User: How can a small protein grip a site made of exposed hydrophobic side chains and an open strand edge, where any polar group it buries must find a partner to replace the water it loses? The target is a DUF1064 domain-containing protein from Pseudomonadota, and the binder is an 83-residue minibinder.

Target sequence: MQALGRLPPGKMNRTEARFASHLDALMTTGDLLWWRFEAIKLTLAKNTTITVDFATLPASGLLTMIDVKGSKAIYTDDARAKMKIAADIFPFVFQVAYPKDKGAGWRIETIHA

Starting binder: QKIDPLPDVDDEDFDKFISAVIIVLTALGLSSSSFSDVLLNSSKKKKKKGKLKITVRLRDEDGEIISFTFRLNEKNQLVIEIN

Predicted complex (target, then binder):
Amino acid sequence: MQALGRLPPGKMNRTEARFASHLDALMTTGDLLWWRFEAIKLTLAKNTTITVDFATLPASGLLTMIDVKGSKAIYTDDARAKMKIAADIFPFVFQVAYPKDKGAGWRIETIHA
Amino acid sequence: QKIDPLPDVDDEDFDKFISAVIIVLTALGLSSSSFSDVLLNSSKKKKKKGKLKITVRLRDEDGEIISFTFRLNEKNQLVIEIN
């Protein structure tokens, strides 16, 4: 509940909403245990933060932070560098998700520090 | 030959682990004031064991108890088990 001191989540763009539907399908199959949209803000340095699009808990228990991009071309070197810094600082798995060019699938890239 | 004890967790690794647990608990809607008993209990256990592990018990909307166990795997990644 928002009355518990959480920051209210923002509205999803179209690509994020499609990814949320994908996560709900994984919830239905039991491959995913829970997810939250924009629930986690990470401080990378003084005056530098990122808000993770999705915090997810797969059935493996390995907590995974996922940013969603409309295409691979939108994922800039700057955004990738920030994700690498986050992967170095925090004990979370970080991934970027892109829609496949054809079909309803997703391409997932894991970001390593 | 003796069995070697596990190495102690240094303070920086412990602080990183506790910070990550707080981030997740905050995302679950818990206030920071509810974390003090969890942190105190875990501080006693983890500094003596050499592995970082915390179990948090929560009551859901239906009154059922849900247990979350937080630990770091061998790749230093947070793993959460729900019981």

Advisor: The starting model uses two elements. The binder's first helix lays A20, I23, A27 and L28 against a target patch of W34, I40, L42, F90, P91 and F92. Its fourth strand makes backbone hydrogen bonds from L78 and I80 to the target's G61, L63 and P91. All structures and binding outcomes here are computed, not measured. Each step is compared with the parent, the best design up to that point.

User: What does L78H+V79Q do in the fourth strand?

Advisor: Predicted affinity falls steeply. In the parent, L78 rests against the target's P91 and F92, and V79 against its G61. The variant has no reliable bound model. Polar side chains may suit this nonpolar stretch badly, though the two replacements cannot be judged separately.

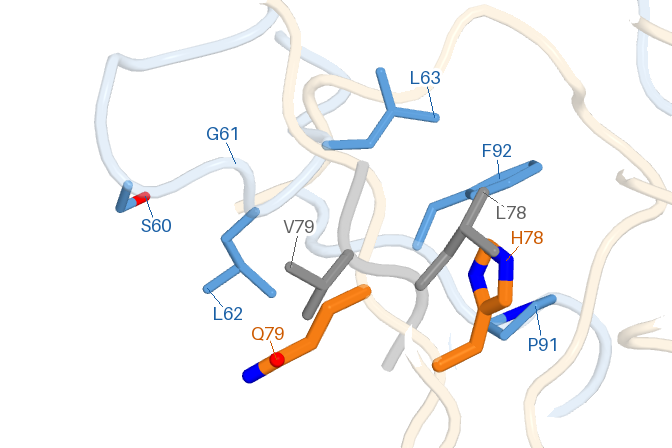
L78H+V79Q is laid onto the parent's pose near G61, L63, P91 and F92, with old side chains gray, new ones orange and target residues blue. In every panel, a dashed line is a polar contact in that particular model; the description keeps to bonds found in a majority of the models.

User: And L58T, in the second strand?

Advisor: Computed binding is about unchanged. Neither leucine nor the smaller, more polar threonine keeps in touch with the target here, and the parent stays.

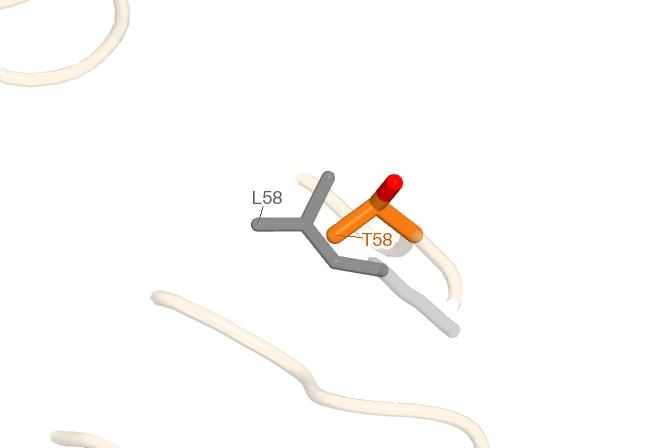
L58T is shown with no target residue close enough to draw.

User: What about I23L, in the first helix?

Advisor: It is predicted to be harmless, but no improvement, so it is not kept. Isoleucine touches the target's I40, L42 and F90, whereas leucine touches F90 and F92. The patch seems to accept either shape of this aliphatic side chain.

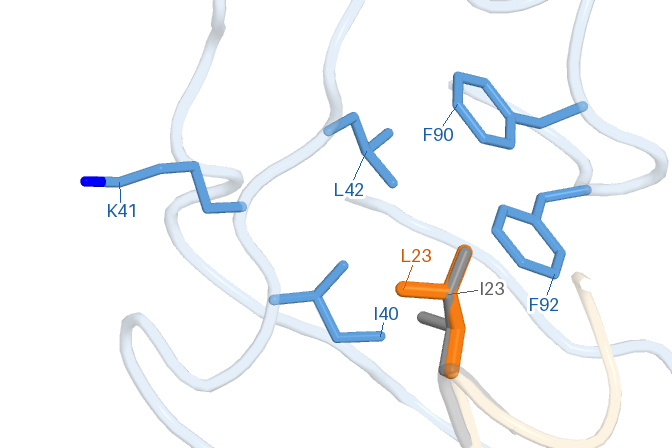
I23L is shown beside the target's I40, L42, F90 and F92.

User: How does G29W fare, in the loop after that helix?

Advisor: The variant is a poorer predicted binder. G29 has no lasting contact with the target, and with tryptophan the placement of the binder becomes uncertain. Glycine may permit a turn that a bulky residue resists, but no contact establishes this.

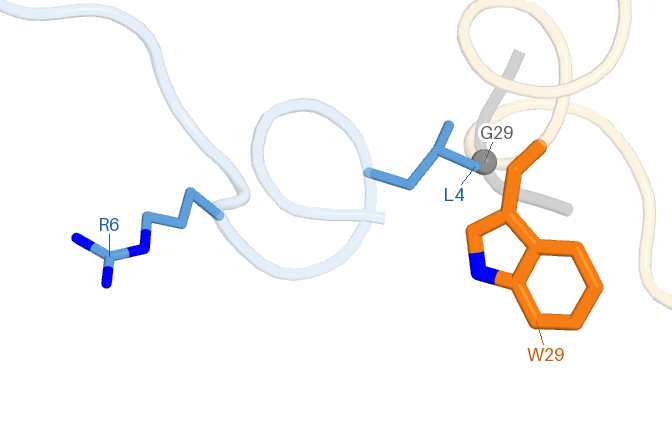
G29W is shown near the target's L4 and R6.

User: What happens with A27K+I80F?

Advisor: Computed binding goes down sharply. In the parent, A27 sits against the target's I40, and I80 against L57 and L63. The variant yields no trustworthy complex. Either a long charged side chain or a larger ring could disturb these contacts, and this step cannot tell which.

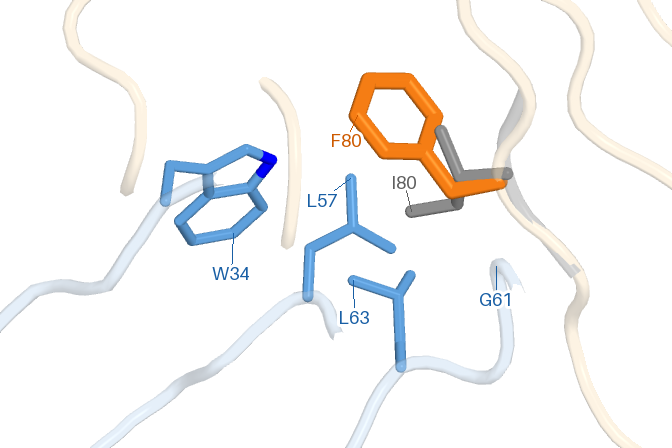
I80F is shown among the target's W34, L57, G61 and L63.

User: And L78E+V79L?

Advisor: The predicted effect is strongly negative, and the binder finds no convincing position. V79L stays hydrophobic beside the target's G61, while L78E puts a carboxylate where leucine met P91 and F92. Burying that charge is the likelier problem, though it is not tested alone.

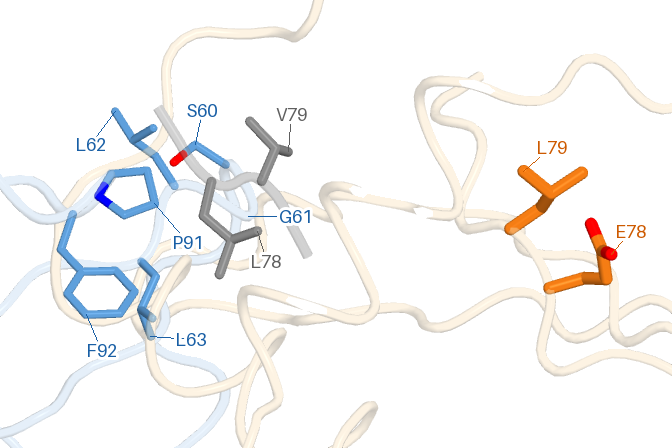
L78E+V79L is laid onto the parent's pose near the target's G61, L63, P91 and F92.

User: What comes of L28I+L78W?

Advisor: Predicted affinity falls a long way. The parent's L28 touches the target's W34 and its L78 touches P91 and F92, but the variant's contacts cannot be read with confidence. Both replacements are hydrophobic, so shape may matter: tryptophan is much bulkier, and isoleucine branches closer to the helix backbone.

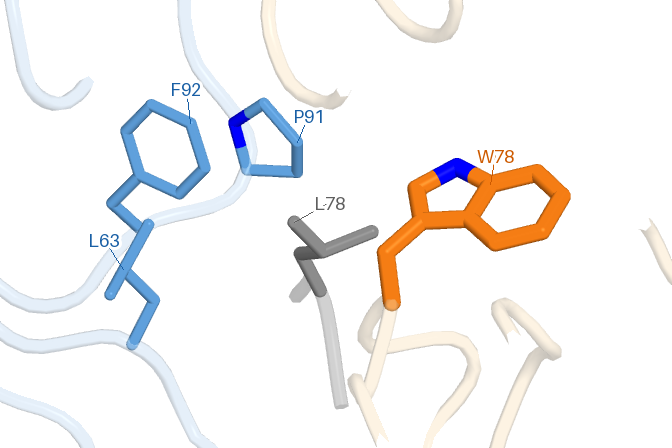
L78W is shown beside the target's L63, P91 and F92.

User: What does A27D do alone?

Advisor: It is predicted to be very harmful. Alanine's methyl group lies against the target's I40, and with aspartate no dependable complex emerges. A larger, charged group probably fits poorly where the helix comes so close to a hydrophobic side chain.

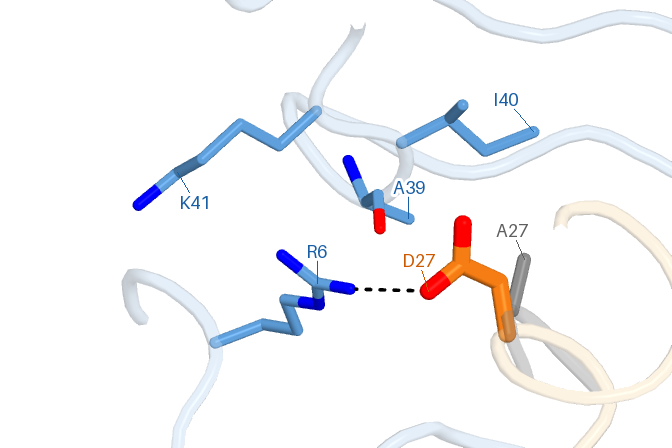
A27D is shown near the target's R6, A39, I40 and K41.

User: How about D13I, early in the first helix?

Advisor: Predicted affinity rises greatly, and this variant becomes the parent. Neither residue at 13 holds a contact with the target, and the binder's L72 even loses its touch on P91, so the contacts do not explain the gain. An effect on the binder's own fold is possible.

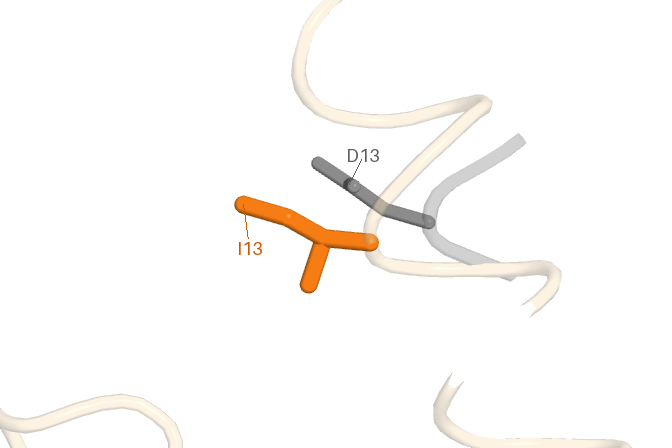
D13I is shown with no target residue within drawing range.

User: What does I23Q do to this parent?

Advisor: It gives a much poorer predicted binder. Glutamine still reaches the target's F90 but loses I40 and L42. Leucine also gave up those residues without a penalty, so the likelier cost is a polar amide in hydrophobic surroundings.

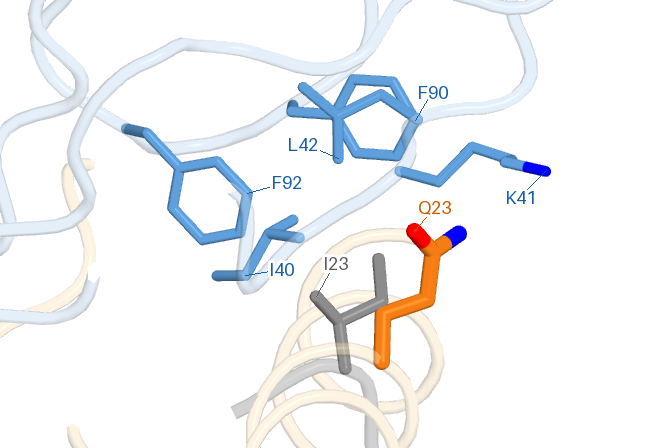
I23Q is shown beside the target's I40, L42, F90 and F92.

User: And D4I+A27E?

Advisor: Computed binding goes far down. Position 4, in the opening loop, stays clear of the target either way. A27 touches the target's A39 and I40 in this parent, and glutamate keeps only I40. The result resembles A27D, which points to position 27 without clearing D4I.

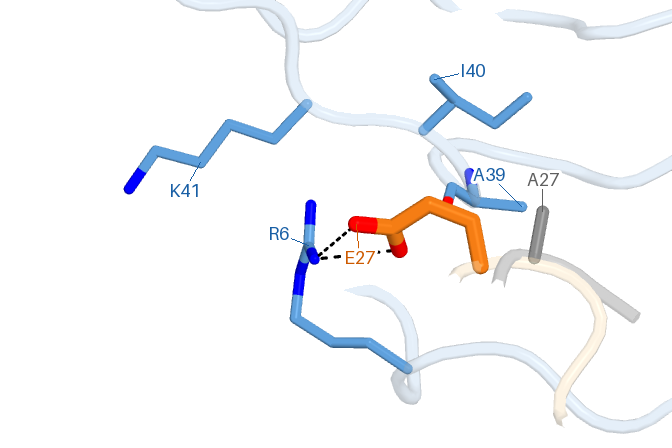
A27E is shown near the target's R6, A39, I40 and K41.

User: What is the outcome of I23F?

Advisor: The predicted effect is heavily negative. Phenylalanine keeps the target's I40 but trades L42 and F90 for M65 and F92, and the binder's A27 comes away from I40. The ring may be too large to let the helix settle, so being hydrophobic appears insufficient here.

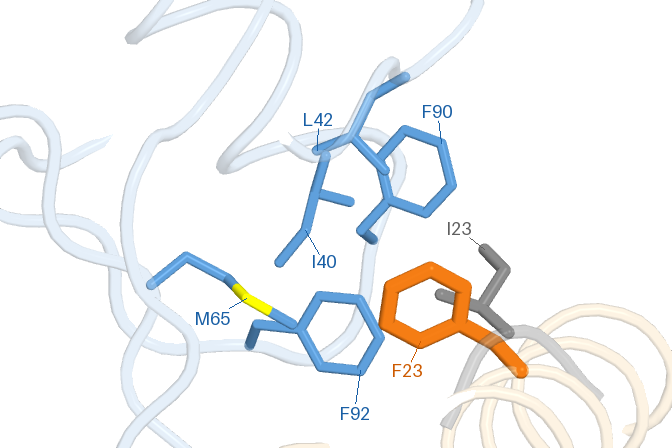
I23F is shown among the target's I40, L42, M65, F90 and F92.

User: What about N76Y, at the start of the fourth strand?

Advisor: Predicted affinity falls markedly. Asparagine only grazes the target's P91, and tyrosine finds no lasting partner. The binder shifts position and its I23 loses the target's L42, suggesting that a replacement at the rim can unsettle the center.

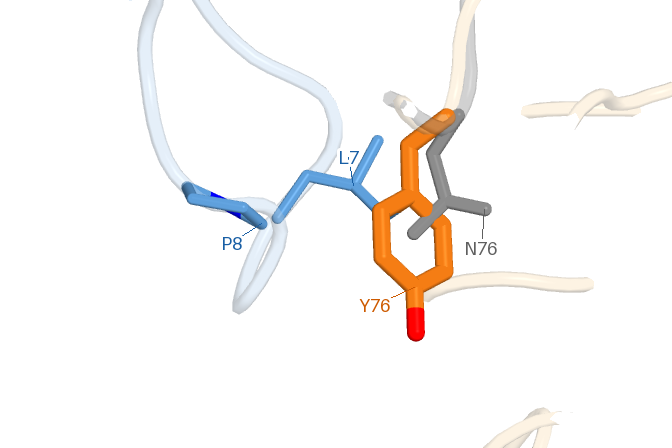
N76Y is shown near the target's L7 and P8, with the old binder laid onto the new pose.

User: And K16R, in the first helix?

Advisor: The predicted effect is neutral, and the parent stays. Lysine hydrogen-bonds to the backbone of the target's D88 and leans on I89, and arginine does the same. Both offer a long stem ending in a positively charged hydrogen-bond donor.

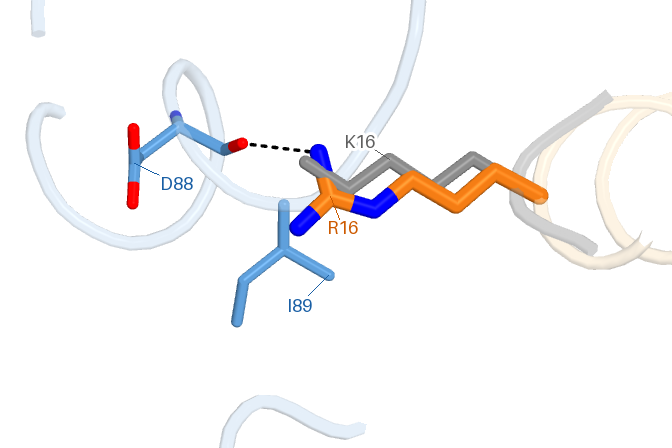
K16R is shown beside the target's D88 and I89.

User: What does I23K+I80F give?

Advisor: A poorer predicted binder. Lysine keeps the target's I40, L42 and F90 and hydrogen-bonds to the backbone of K41. F80 retains L57, L63 and the bond to G61, and adds W34. The binder's V24 also gains L63 and F92, and its L78 gains L63. These additions may fail to repay a partly buried charge or a crowded ring.

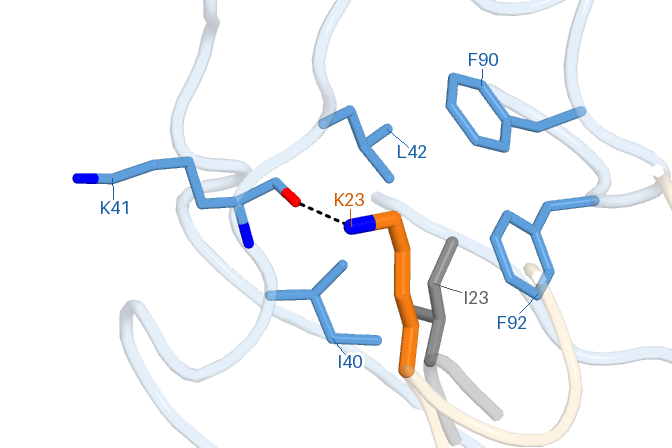
I23K is shown beside the target's I40, K41, L42, F90 and F92.

User: How does L78H+V79A turn out?

Advisor: Computed binding goes down severely, with no credible bound arrangement. Histidine is more polar than the leucine facing the target's P91 and F92, and alanine offers G61 less surface than valine. The recurring loss with different partners casts suspicion on L78H, without isolating it.

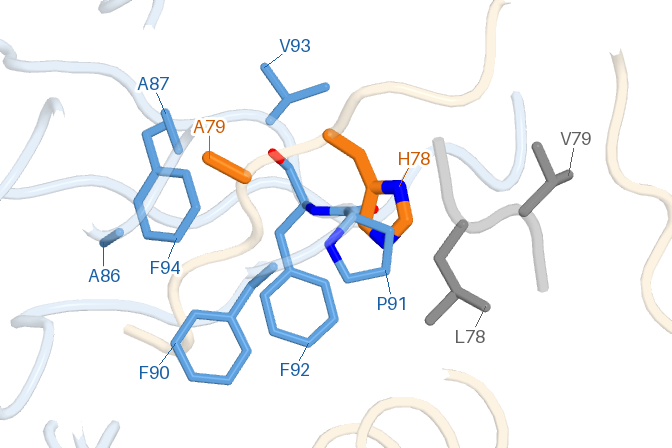
L78H+V79A is laid onto the parent's pose near the target's F90, P91, F92 and V93.

User: And I23L+I80L?

Advisor: The pair is predicted to be helpful and is carried forward. L23 touches only the target's F90, while L80 keeps L57, L63 and the backbone bond to G61. The binder's V24 gains L63 and F92, and its L72 regains P91. The leucines may seat helix and strand better without adding bulk or charge. I23L alone was neutral in an earlier parent, which hints at I80L or the combination.

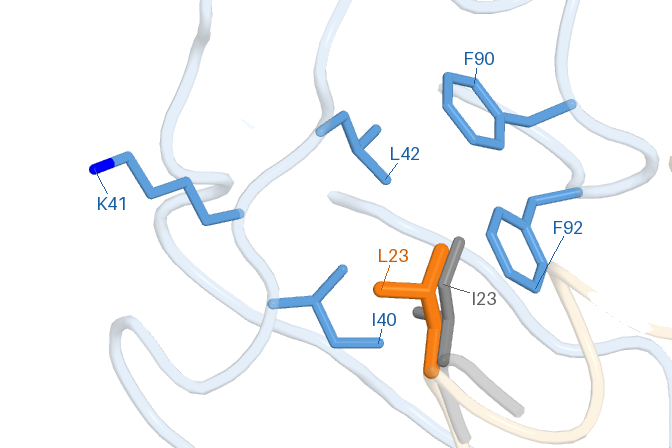
I23L is shown near the target's I40, L42, F90 and F92.

User: What follows from D10S+A27E?

Advisor: Predicted affinity falls sharply. Loop position 10 has no regular target partner before or after. In this parent, A27 nestles against the target's W34, A39 and I40, and its backbone hydrogen-bonds to R36. Glutamate keeps only A39, and the binder's L78 loses its backbone bond to L63. Crowding at 27 could explain this, although D10S is not tested separately.

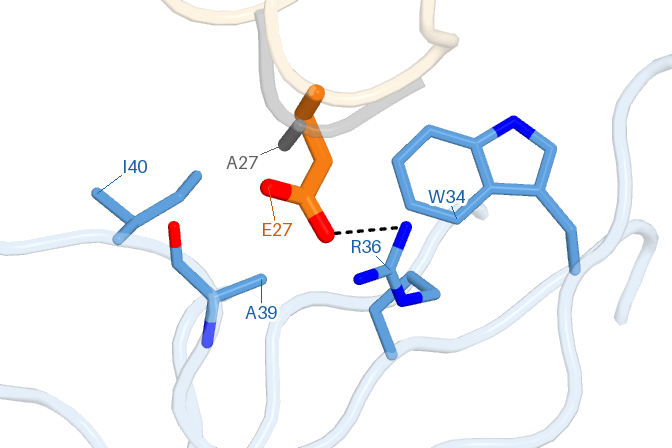
A27E is shown among the target's W34, R36, A39 and I40.

User: What about S36E+D37E, where a binder loop enters the first strand?

Advisor: Computed binding goes up, and both replacements are kept. Neither position engages the target before or after, so the contacts offer no explanation. The added negative charge or altered backbone preferences might contribute, and neither replacement can take the credit alone.

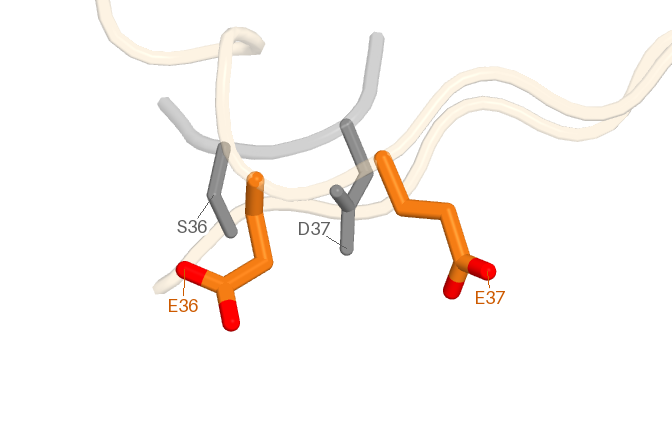
S36E+D37E is shown with the old binder laid onto the new pose and no target residue near enough to draw.

User: Which design comes out best overall?

Advisor: The one carrying D13I+I23L+S36E+D37E+I80L. It is a far better predicted binder than the start, with a confidently modelled interface.

Final binder: QKIDPLPDVDDEIFDKFISAVILVLTALGLSSSSFEEVLLNSSKKKKKKGKLKITVRLRDEDGEIISFTFRLNEKNQLVLEIN

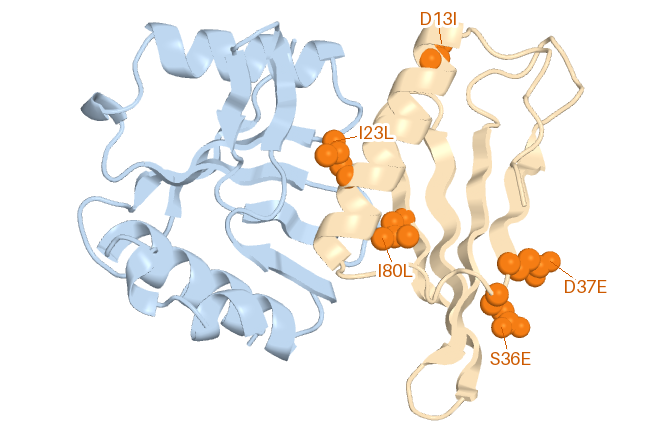
The final complex has the target in pale blue, the binder in pale orange and the side chains that differ from the start as orange spheres.

User: So what does this target want from a binder?

Advisor: The predictions favor a closely fitted, mostly aliphatic helix beside a strand that bonds to the target's backbone. On the helix, A20, L23 and V24 cover the target's L63, F90, P91 and F92, while A27 and L28 meet the region of W34, A39 and I40. Position 23 suits leucine or isoleucine, position 27 does best as alanine, and either lysine or arginine at 16 can reach the backbone of the target's D88.

On the strand, the predictions favor leucine at 78, against the target's L63, P91 and F92, and a similarly sized aliphatic residue at 80, against L57 and L63. Both positions supply backbone hydrogen bonds, with V79 and I82 adding nonpolar contact. Away from the interface, I13 and the pair E36 and E37 are favored for reasons the contacts leave open.

The predictions argue against charged residues at 27, glutamine or phenylalanine at 23, and large rings at 29 or 76. Polar or bulky residues at 78, lysine at 23 and phenylalanine at 80 also look unfavorable, though they appear only in paired replacements. Extra contacts alone do not assure better predicted binding here, where the size and polarity of each side chain seem to matter more.